User: A phenylalanine sits on a helix among charged neighbours in my target, a winged helix DNA-binding protein from Longibaculum muris. How does this nanobody meet that site?

Target: MTENKTLSNLSSVFDSATRIQIMASLTVSPLTYAQLKKICQVTDGKLFRHIDKLIEEGFIEFEKERNDDIKYKRHTIYQLTETGRDTFQQFMKLLMESMI

Starting nanobody: QVQLQESGGGLVQAGGSLRLSCAASGGRRGFYAMGWFRQAPGKEREFVAASIWSDGKTYYADSVRGRFTISRDNAKNTVYLEMNSLKPEDTAVYYCAASRAGADDESDPELYGFWGQGTQVTVSS

Predicted complex (target, then binder):
């Protein structure tokens, strides 16, 4: 085994369909919290727990949208970190290799 | 493991002041927001105040605006609540809360994944 992680080593973070959904969706583009909630179809509490796990691992980050109108709350925009993108790609690669 | 430890609660006469502290320890990453909630007997836990790490913004419930001040020592991962002009209606258990996640409404208790055990504040008439 080279320095690549095994599928089992990565599965503790990606053992949730919701966390996989978050990572996959963010591979395409940054998304607002509301967009993630719509995609994942879970409660706020559940979504926050999954987001917290991904932040703890250093896989996603967020920033507040610039406020163009003072009467709106700033939206929270999530995106993959470089580490998150690389790790998720590795997870998908290992998953594909297990299908052979 | 993230742990939050409140201190500074107690008994005070109406019109008096208290200062609550909450120190965070453990965990590998800093927080996005830290804040205070309170719960009086027989009532739902309600938002009091929050402080945002990245831009220093503060949020207050209308019932405490102008009387309470939240502040934060980012180097110590500690949040403070200075409570002035206390009223009997402020009597509650005060909980420190923290989140690494962001949302559009920082007063939402569902945002906060980490909670302290609470400290009693009692305001006598």

Model: Its CDR3 loop gathers around that residue, target Phe48, and reaches the adjoining strands. CDR1 meets target Glu56, Glu57 and Phe62, while CDR2 faces target Arg74. Numbering is sequential along each chain and follows no antibody scheme. Every structure and outcome here is computed, and none is measured.

User: Nanobody Arg28 forms salt bridges with target Glu56 and Glu57, and Arg100 with target Asp52 and Glu56. What do Arg28His and Arg100Tyr do?

Model: They are predicted to weaken binding greatly. No reliable complex emerges, but removing two positive charges from an acidic patch is a likely cause.

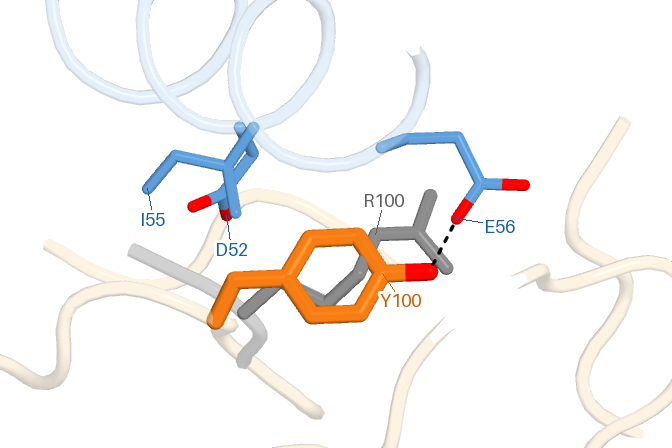
Arg100Tyr is shown with the old side chain gray, the new one orange, and target Asp52, Ile55 and Glu56 blue. Only one of the repeated predictions is pictured each time, with dashes for its possible hydrogen bonds; the text counts only contacts that most of the models share.

User: What about Asp55Asn and Phe114Ile? Asp55 pairs with target Arg74, and Phe114 rests against target Asp52.

Model: Predicted binding is far weaker. The nanobody's placement is uncertain, so the lost charge, the lost ring or both could be responsible.

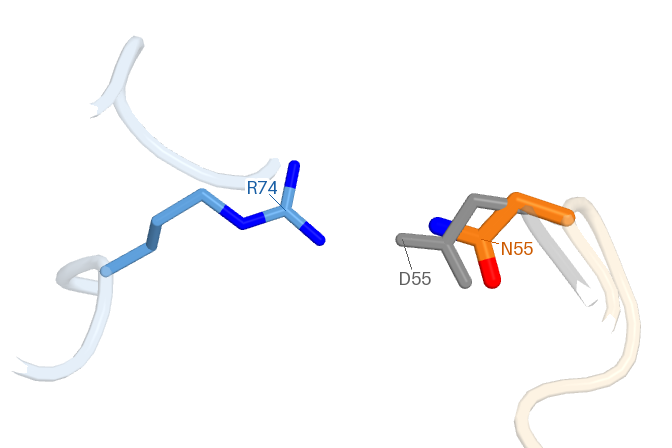
Asp55Asn, overlaid on the earlier design's pose, appears with target Arg74.

User: Tyr32 lies against target Phe62, and Asp104 hydrogen-bonds to target His75 and Thr76. How do Tyr32His and Asp104Thr fare?

Model: This design is predicted to weaken binding sharply and yields no dependable structure. Histidine offers less packing surface, and threonine may not reproduce aspartate's hydrogen bonds.

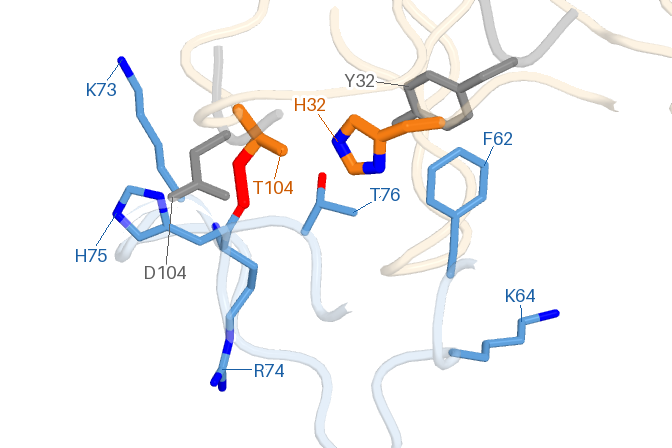
Asp104Thr and Tyr32His are drawn with target Phe62, Lys64, His75 and Thr76.

User: And Arg28Tyr with Gly102Tyr? Arg28 has its glutamate partners, and the Gly102 backbone hydrogen-bonds to target Tyr78.

Model: A large loss of binding is predicted, with no trustworthy arrangement to inspect. A charge disappears, and a ring replacing glycine may crowd the target's strands.

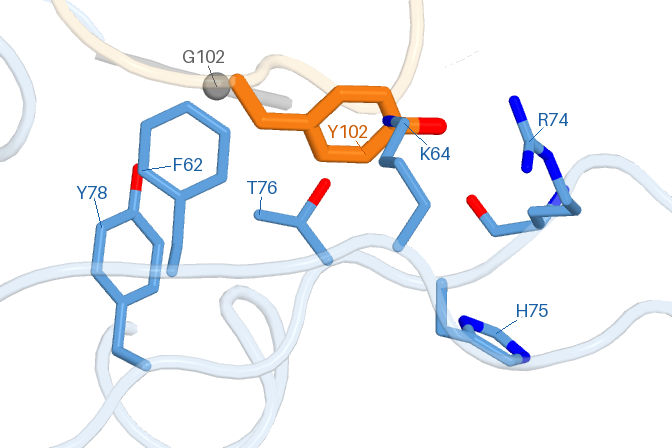
Gly102Tyr, overlaid on the earlier design's pose, appears with target Phe62, Thr76 and Tyr78.

User: Suppose Gly102Met and Asp104Leu replace the residues bonded to target Tyr78, His75 and Thr76.

Model: Binding is predicted to weaken severely. The contacts are unresolved, but leucine's side chain cannot hydrogen-bond, and methionine may need more room than the loop has.

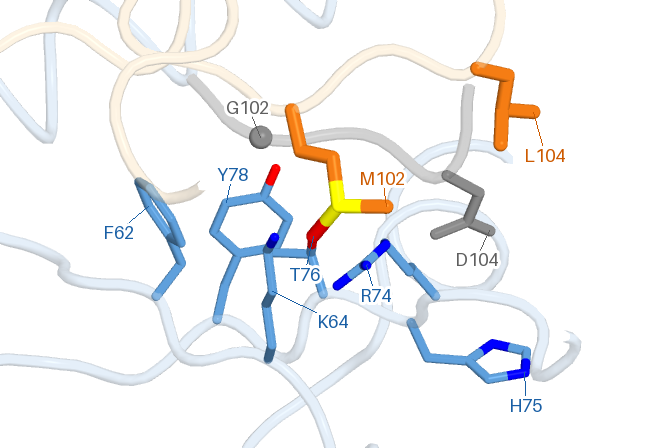
Gly102Met and Asp104Leu are shown with target His75, Thr76 and Tyr78.

User: Asp108 sits near the like-charged target Asp44, and Leu111 leans on target Phe48. What comes of Asp108Gln and Leu111Asn?

Model: They are predicted to weaken binding greatly, so the start remains the running best. No clear binding mode appears. Perhaps putting a polar amide against the ring costs more than easing the repulsion returns.

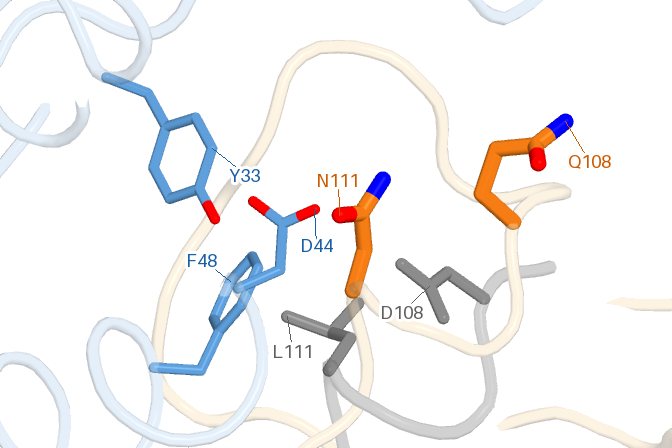
Leu111Asn and Asp108Gln appear with target Tyr33, Asp44 and Phe48.

User: Lys57 sits near the like-charged target Arg74, and Gly113 has no lasting contact. What comes of Lys57Ser and Gly113Ile?

Model: They are predicted to strengthen binding, and both carry forward in the running best. Ser57 makes no consistent contact, while Ile113 settles against target Phe48, Arg49 and Asp52. Less repulsion, more packing or both may explain the gain.

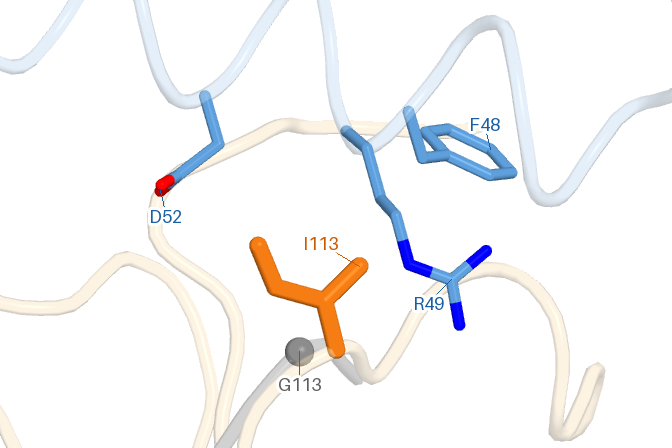
Gly113Ile is shown with target Phe48, Arg49 and Asp52.

User: From there, what about Arg100Ile and Leu111Phe? Arg100 bridges target Asp52 and Glu56, and Leu111 still touches target Phe48.

Model: Modelled binding falls steeply, and the nanobody cannot be placed with confidence. Isoleucine cannot form the salt bridges, and phenylalanine may fit poorly in leucine's space.

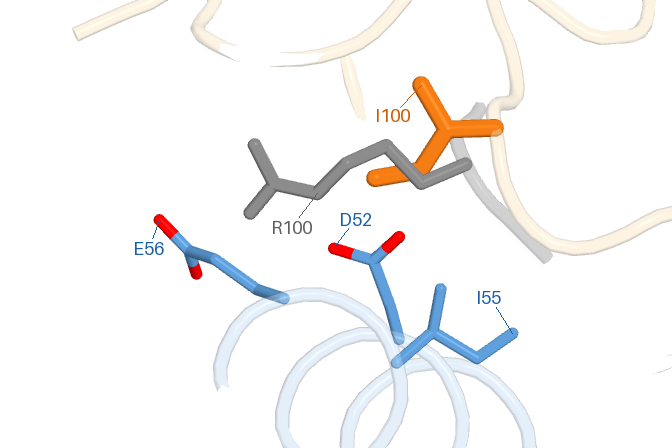
Arg100Ile appears with target Asp52, Ile55 and Glu56.

User: What if Arg100Tyr replaces that bridging arginine, alongside Glu110Gly? Glu110 touches target Asp44 and hydrogen-bonds to the target's Gly45 backbone.

Model: The pair is predicted to weaken binding greatly. Tyr100 lies along target Asp52, Ile55 and Glu56, hydrogen-bonding to both acidic residues, while Gly110 only grazes target Gly45 and Phe48. Nanobody Asp104 and Phe114 also lose contacts. Neutral hydrogen bonds may be a poor substitute for charge pairing, though the glycine could share the blame.

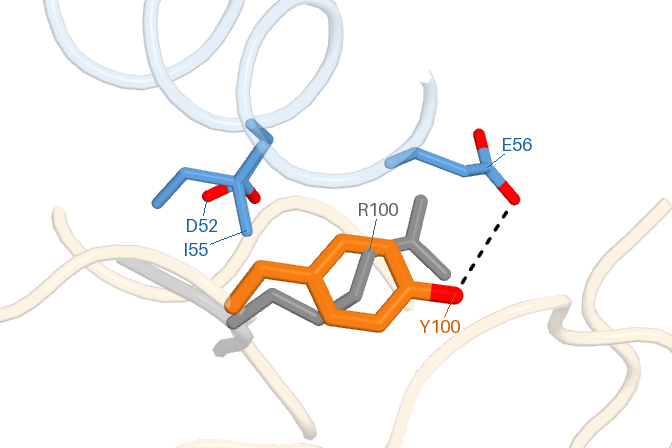
Arg100Tyr is drawn with target Asp52, Ile55 and Glu56.

User: Asp105 now rests against target Lys73, and Phe114 against target Asp52. How do Asp105His and Phe114Leu do?

Model: Much weaker binding is predicted. His105 just brushes target Lys73, Leu114 has no stable partner, and nanobody Arg100 stops packing against target Asp52. The acid probably suits the lysine, and the ring may help seat Arg100.

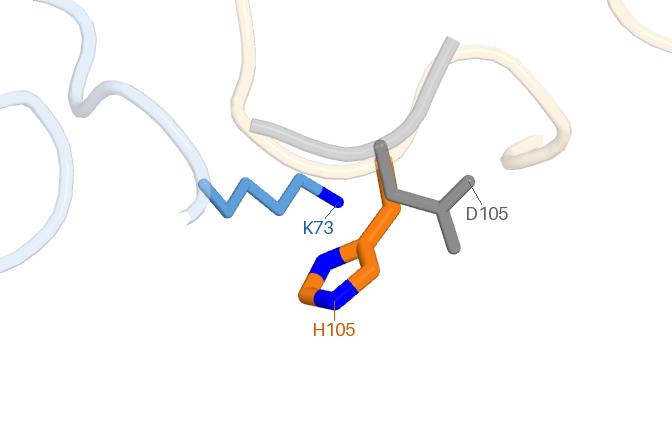
Asp105His is shown with target Lys73.

User: And Ser107Tyr with Asp108Asn? Ser107 has no regular contact, and Asp108 still faces target Asp44.

Model: Binding is predicted to strengthen, and both changes join the running best. Asn108 hydrogen-bonds to target Asp44, plausibly turning repulsion into attraction at the same side-chain size. Tyr107 finds no steady partner, so the contacts do not explain any part it plays.

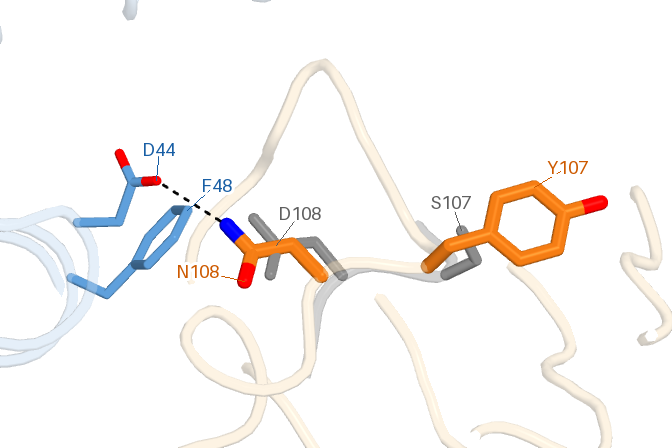
Asp108Asn and Ser107Tyr appear with target Asp44 and Phe48.

User: Arg29 packs against target Glu56 and bonds to its backbone, and Ile113 touches target Arg49 and Asp52. What do Arg29Tyr and Ile113Phe do?

Model: They are predicted to weaken binding sharply, leaving no credible complex. Losing a positive charge near the acids could hurt, as could the extra bulk at position 113.

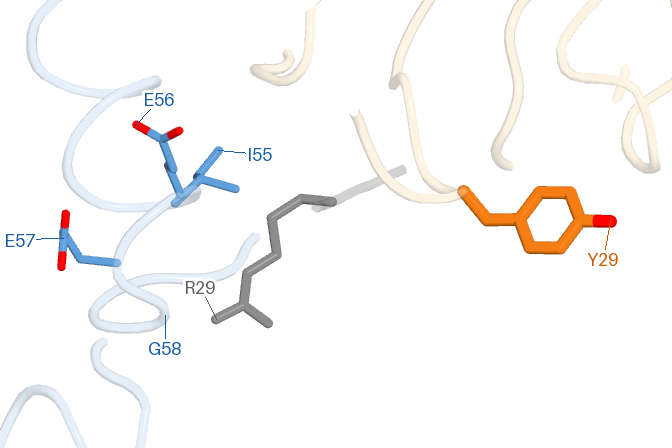
Arg29Tyr, overlaid on the earlier design's pose, appears with target Ile55, Glu56 and Glu57.

User: Consider Asp55Glu and Ile113Val, at the salt bridge to target Arg74 and the packing against target Arg49 and Asp52.

Model: Predicted binding drops a long way. Glu55 keeps the bridge, and Val113 touches target Phe48, Arg49 and Asp52, so the local contacts explain little. Nanobody Arg100, however, loses its bridge to target Glu56 and its packing against target Asp52, which suggests an indirect cost.

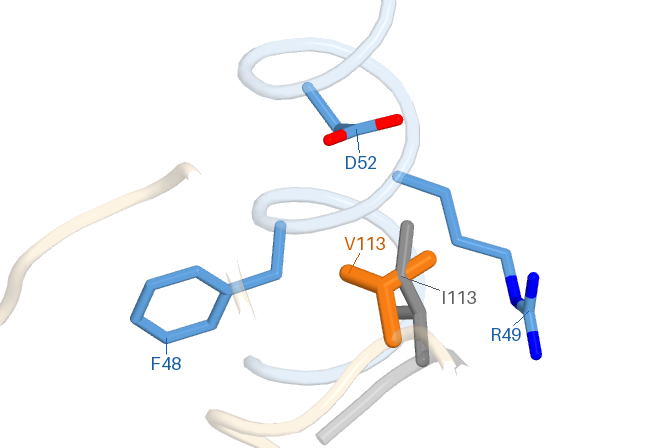
Ile113Val is drawn with target Phe48, Arg49 and Asp52.

User: How about Arg29Asn and Leu111Met, where the old residues meet target Glu56 and Phe48 respectively?

Model: This design is predicted to weaken binding. Asn29 keeps the bond to target Glu56's backbone but loses the packing, while Met111 still touches target Phe48. New contacts from nanobody Arg28 and Ile113 apparently do not make up for arginine's reach and charge, or for leucine's shape.

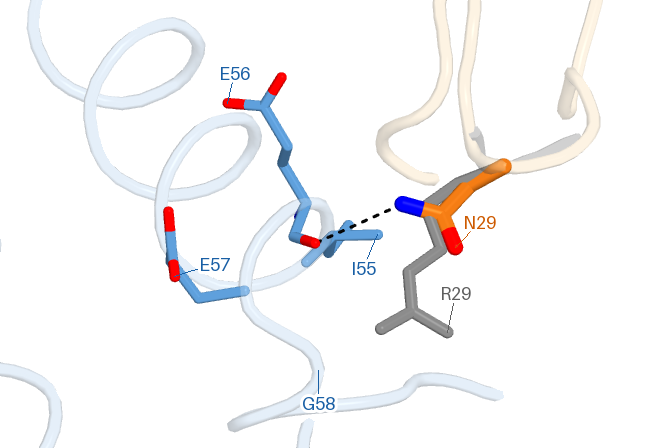
Arg29Asn is shown with target Ile55, Glu56 and Glu57.

User: Gly102 still bonds to target Tyr78, and Leu111 meets target Phe48. What happens with Gly102Glu and Leu111Phe?

Model: Binding is expected to be far weaker, and the geometry is too uncertain to read. Both changes add bulk, so crowding is one possibility.

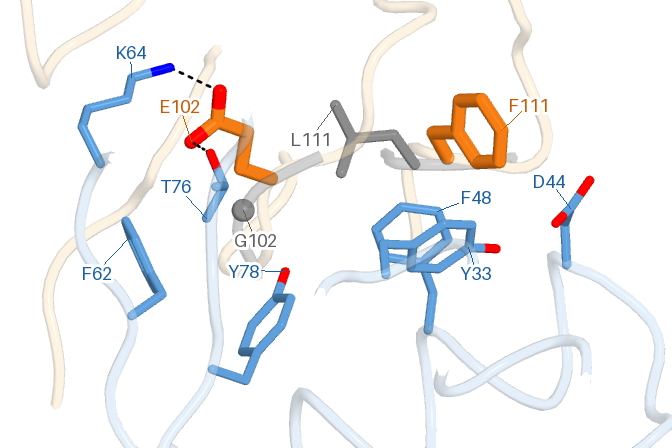
Gly102Glu and Leu111Phe appear with target Phe48, Phe62, Lys64 and Tyr78.

User: And Ala103Val with Leu111Gly? Both old residues touch target Phe48, and the Ala103 backbone bonds to target Lys64 and Thr76.

Model: Together they are predicted to weaken binding. Val103 keeps its other contacts but loses the bond to target Thr76, and Gly111 scarcely reaches the ring. The links from nanobody Glu106 to target Lys64 and from Asn108 to target Asp44 also vanish, suggesting that the loop shifts.

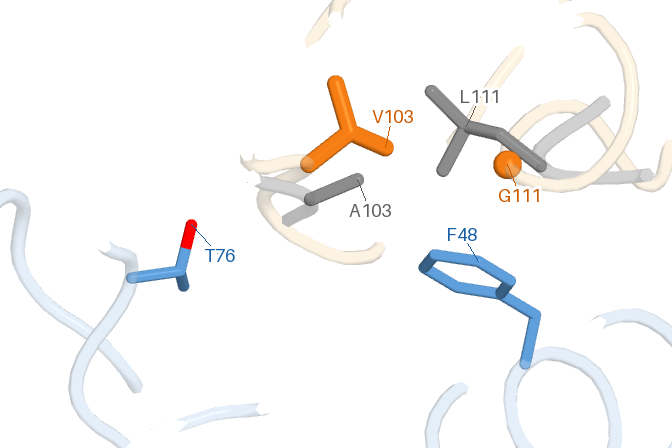
Ala103Val and Leu111Gly are drawn with target Phe48 and Thr76.

User: What of Gly102Asn and Asn108Gln, at the hydrogen bonds to target Tyr78 and Asp44?

Model: A large weakening of binding is predicted. Both bonds survive, Asn102 adds contacts with target Phe62, Lys64 and Thr76, and Gln108 reaches target Phe48, although nanobody Glu110 loses its bond to target Gly45. The contacts do not readily explain the result, but the loop may need glycine's backbone freedom or the shorter amide at 108.

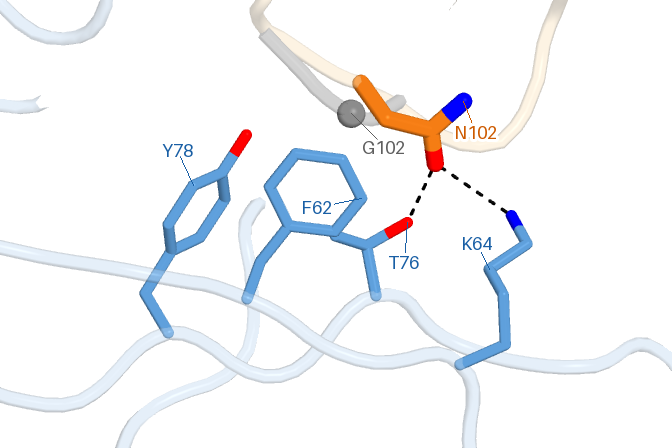
Gly102Asn is shown with target Phe62, Lys64, Thr76 and Tyr78.

User: Which design is best overall?

Model: The one carrying Lys57Ser, Ser107Tyr, Asp108Asn and Gly113Ile. It has a confidently modelled interface and is predicted to bind far more strongly than the start.

Final nanobody: QVQLQESGGGLVQAGGSLRLSCAASGGRRGFYAMGWFRQAPGKEREFVAASIWSDGSTYYADSVRGRFTISRDNAKNTVYLEMNSLKPEDTAVYYCAASRAGADDEYNPELYIFWGQGTQVTVSS

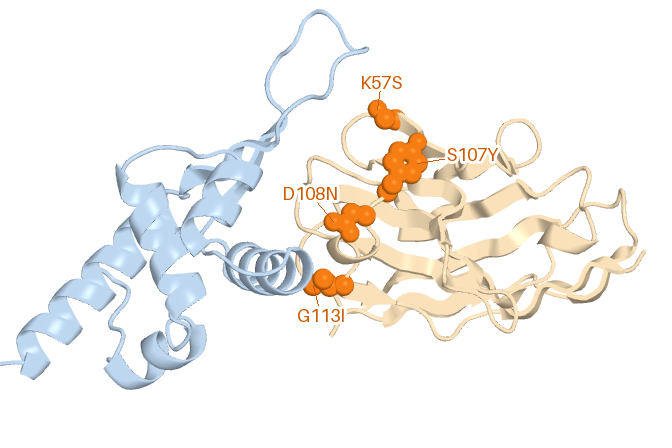
The final complex shows the target in pale blue and the nanobody in pale orange, with side chains that differ from the start as orange spheres.

User: What does this target want from a binder?

Model: The changes come in pairs, so each position's role is inferred. The predictions favor positive side chains at the acidic helix: nanobody Arg100 against target Asp52 and Glu56, with Arg29 nearby. Around target Phe48 they favor the compact nonpolar side chains of nanobody Ala101, Ala103 and Leu111, with Ile113 and Phe114 extending the packing to target Asp52.

Along the target's strands and the loop between them, they favor glycine at nanobody position 102, hydrogen bonding from Asp104, and acids facing basic residues, as Asp55 faces target Arg74. Where like charges meet, at nanobody positions 57 and 108, they favor small neutral polar residues.

They argue against removing the salt bridges, adding a side chain at 102, or replacing Leu111 or Ile113, since every such design has weaker predicted binding, even when it gains contacts.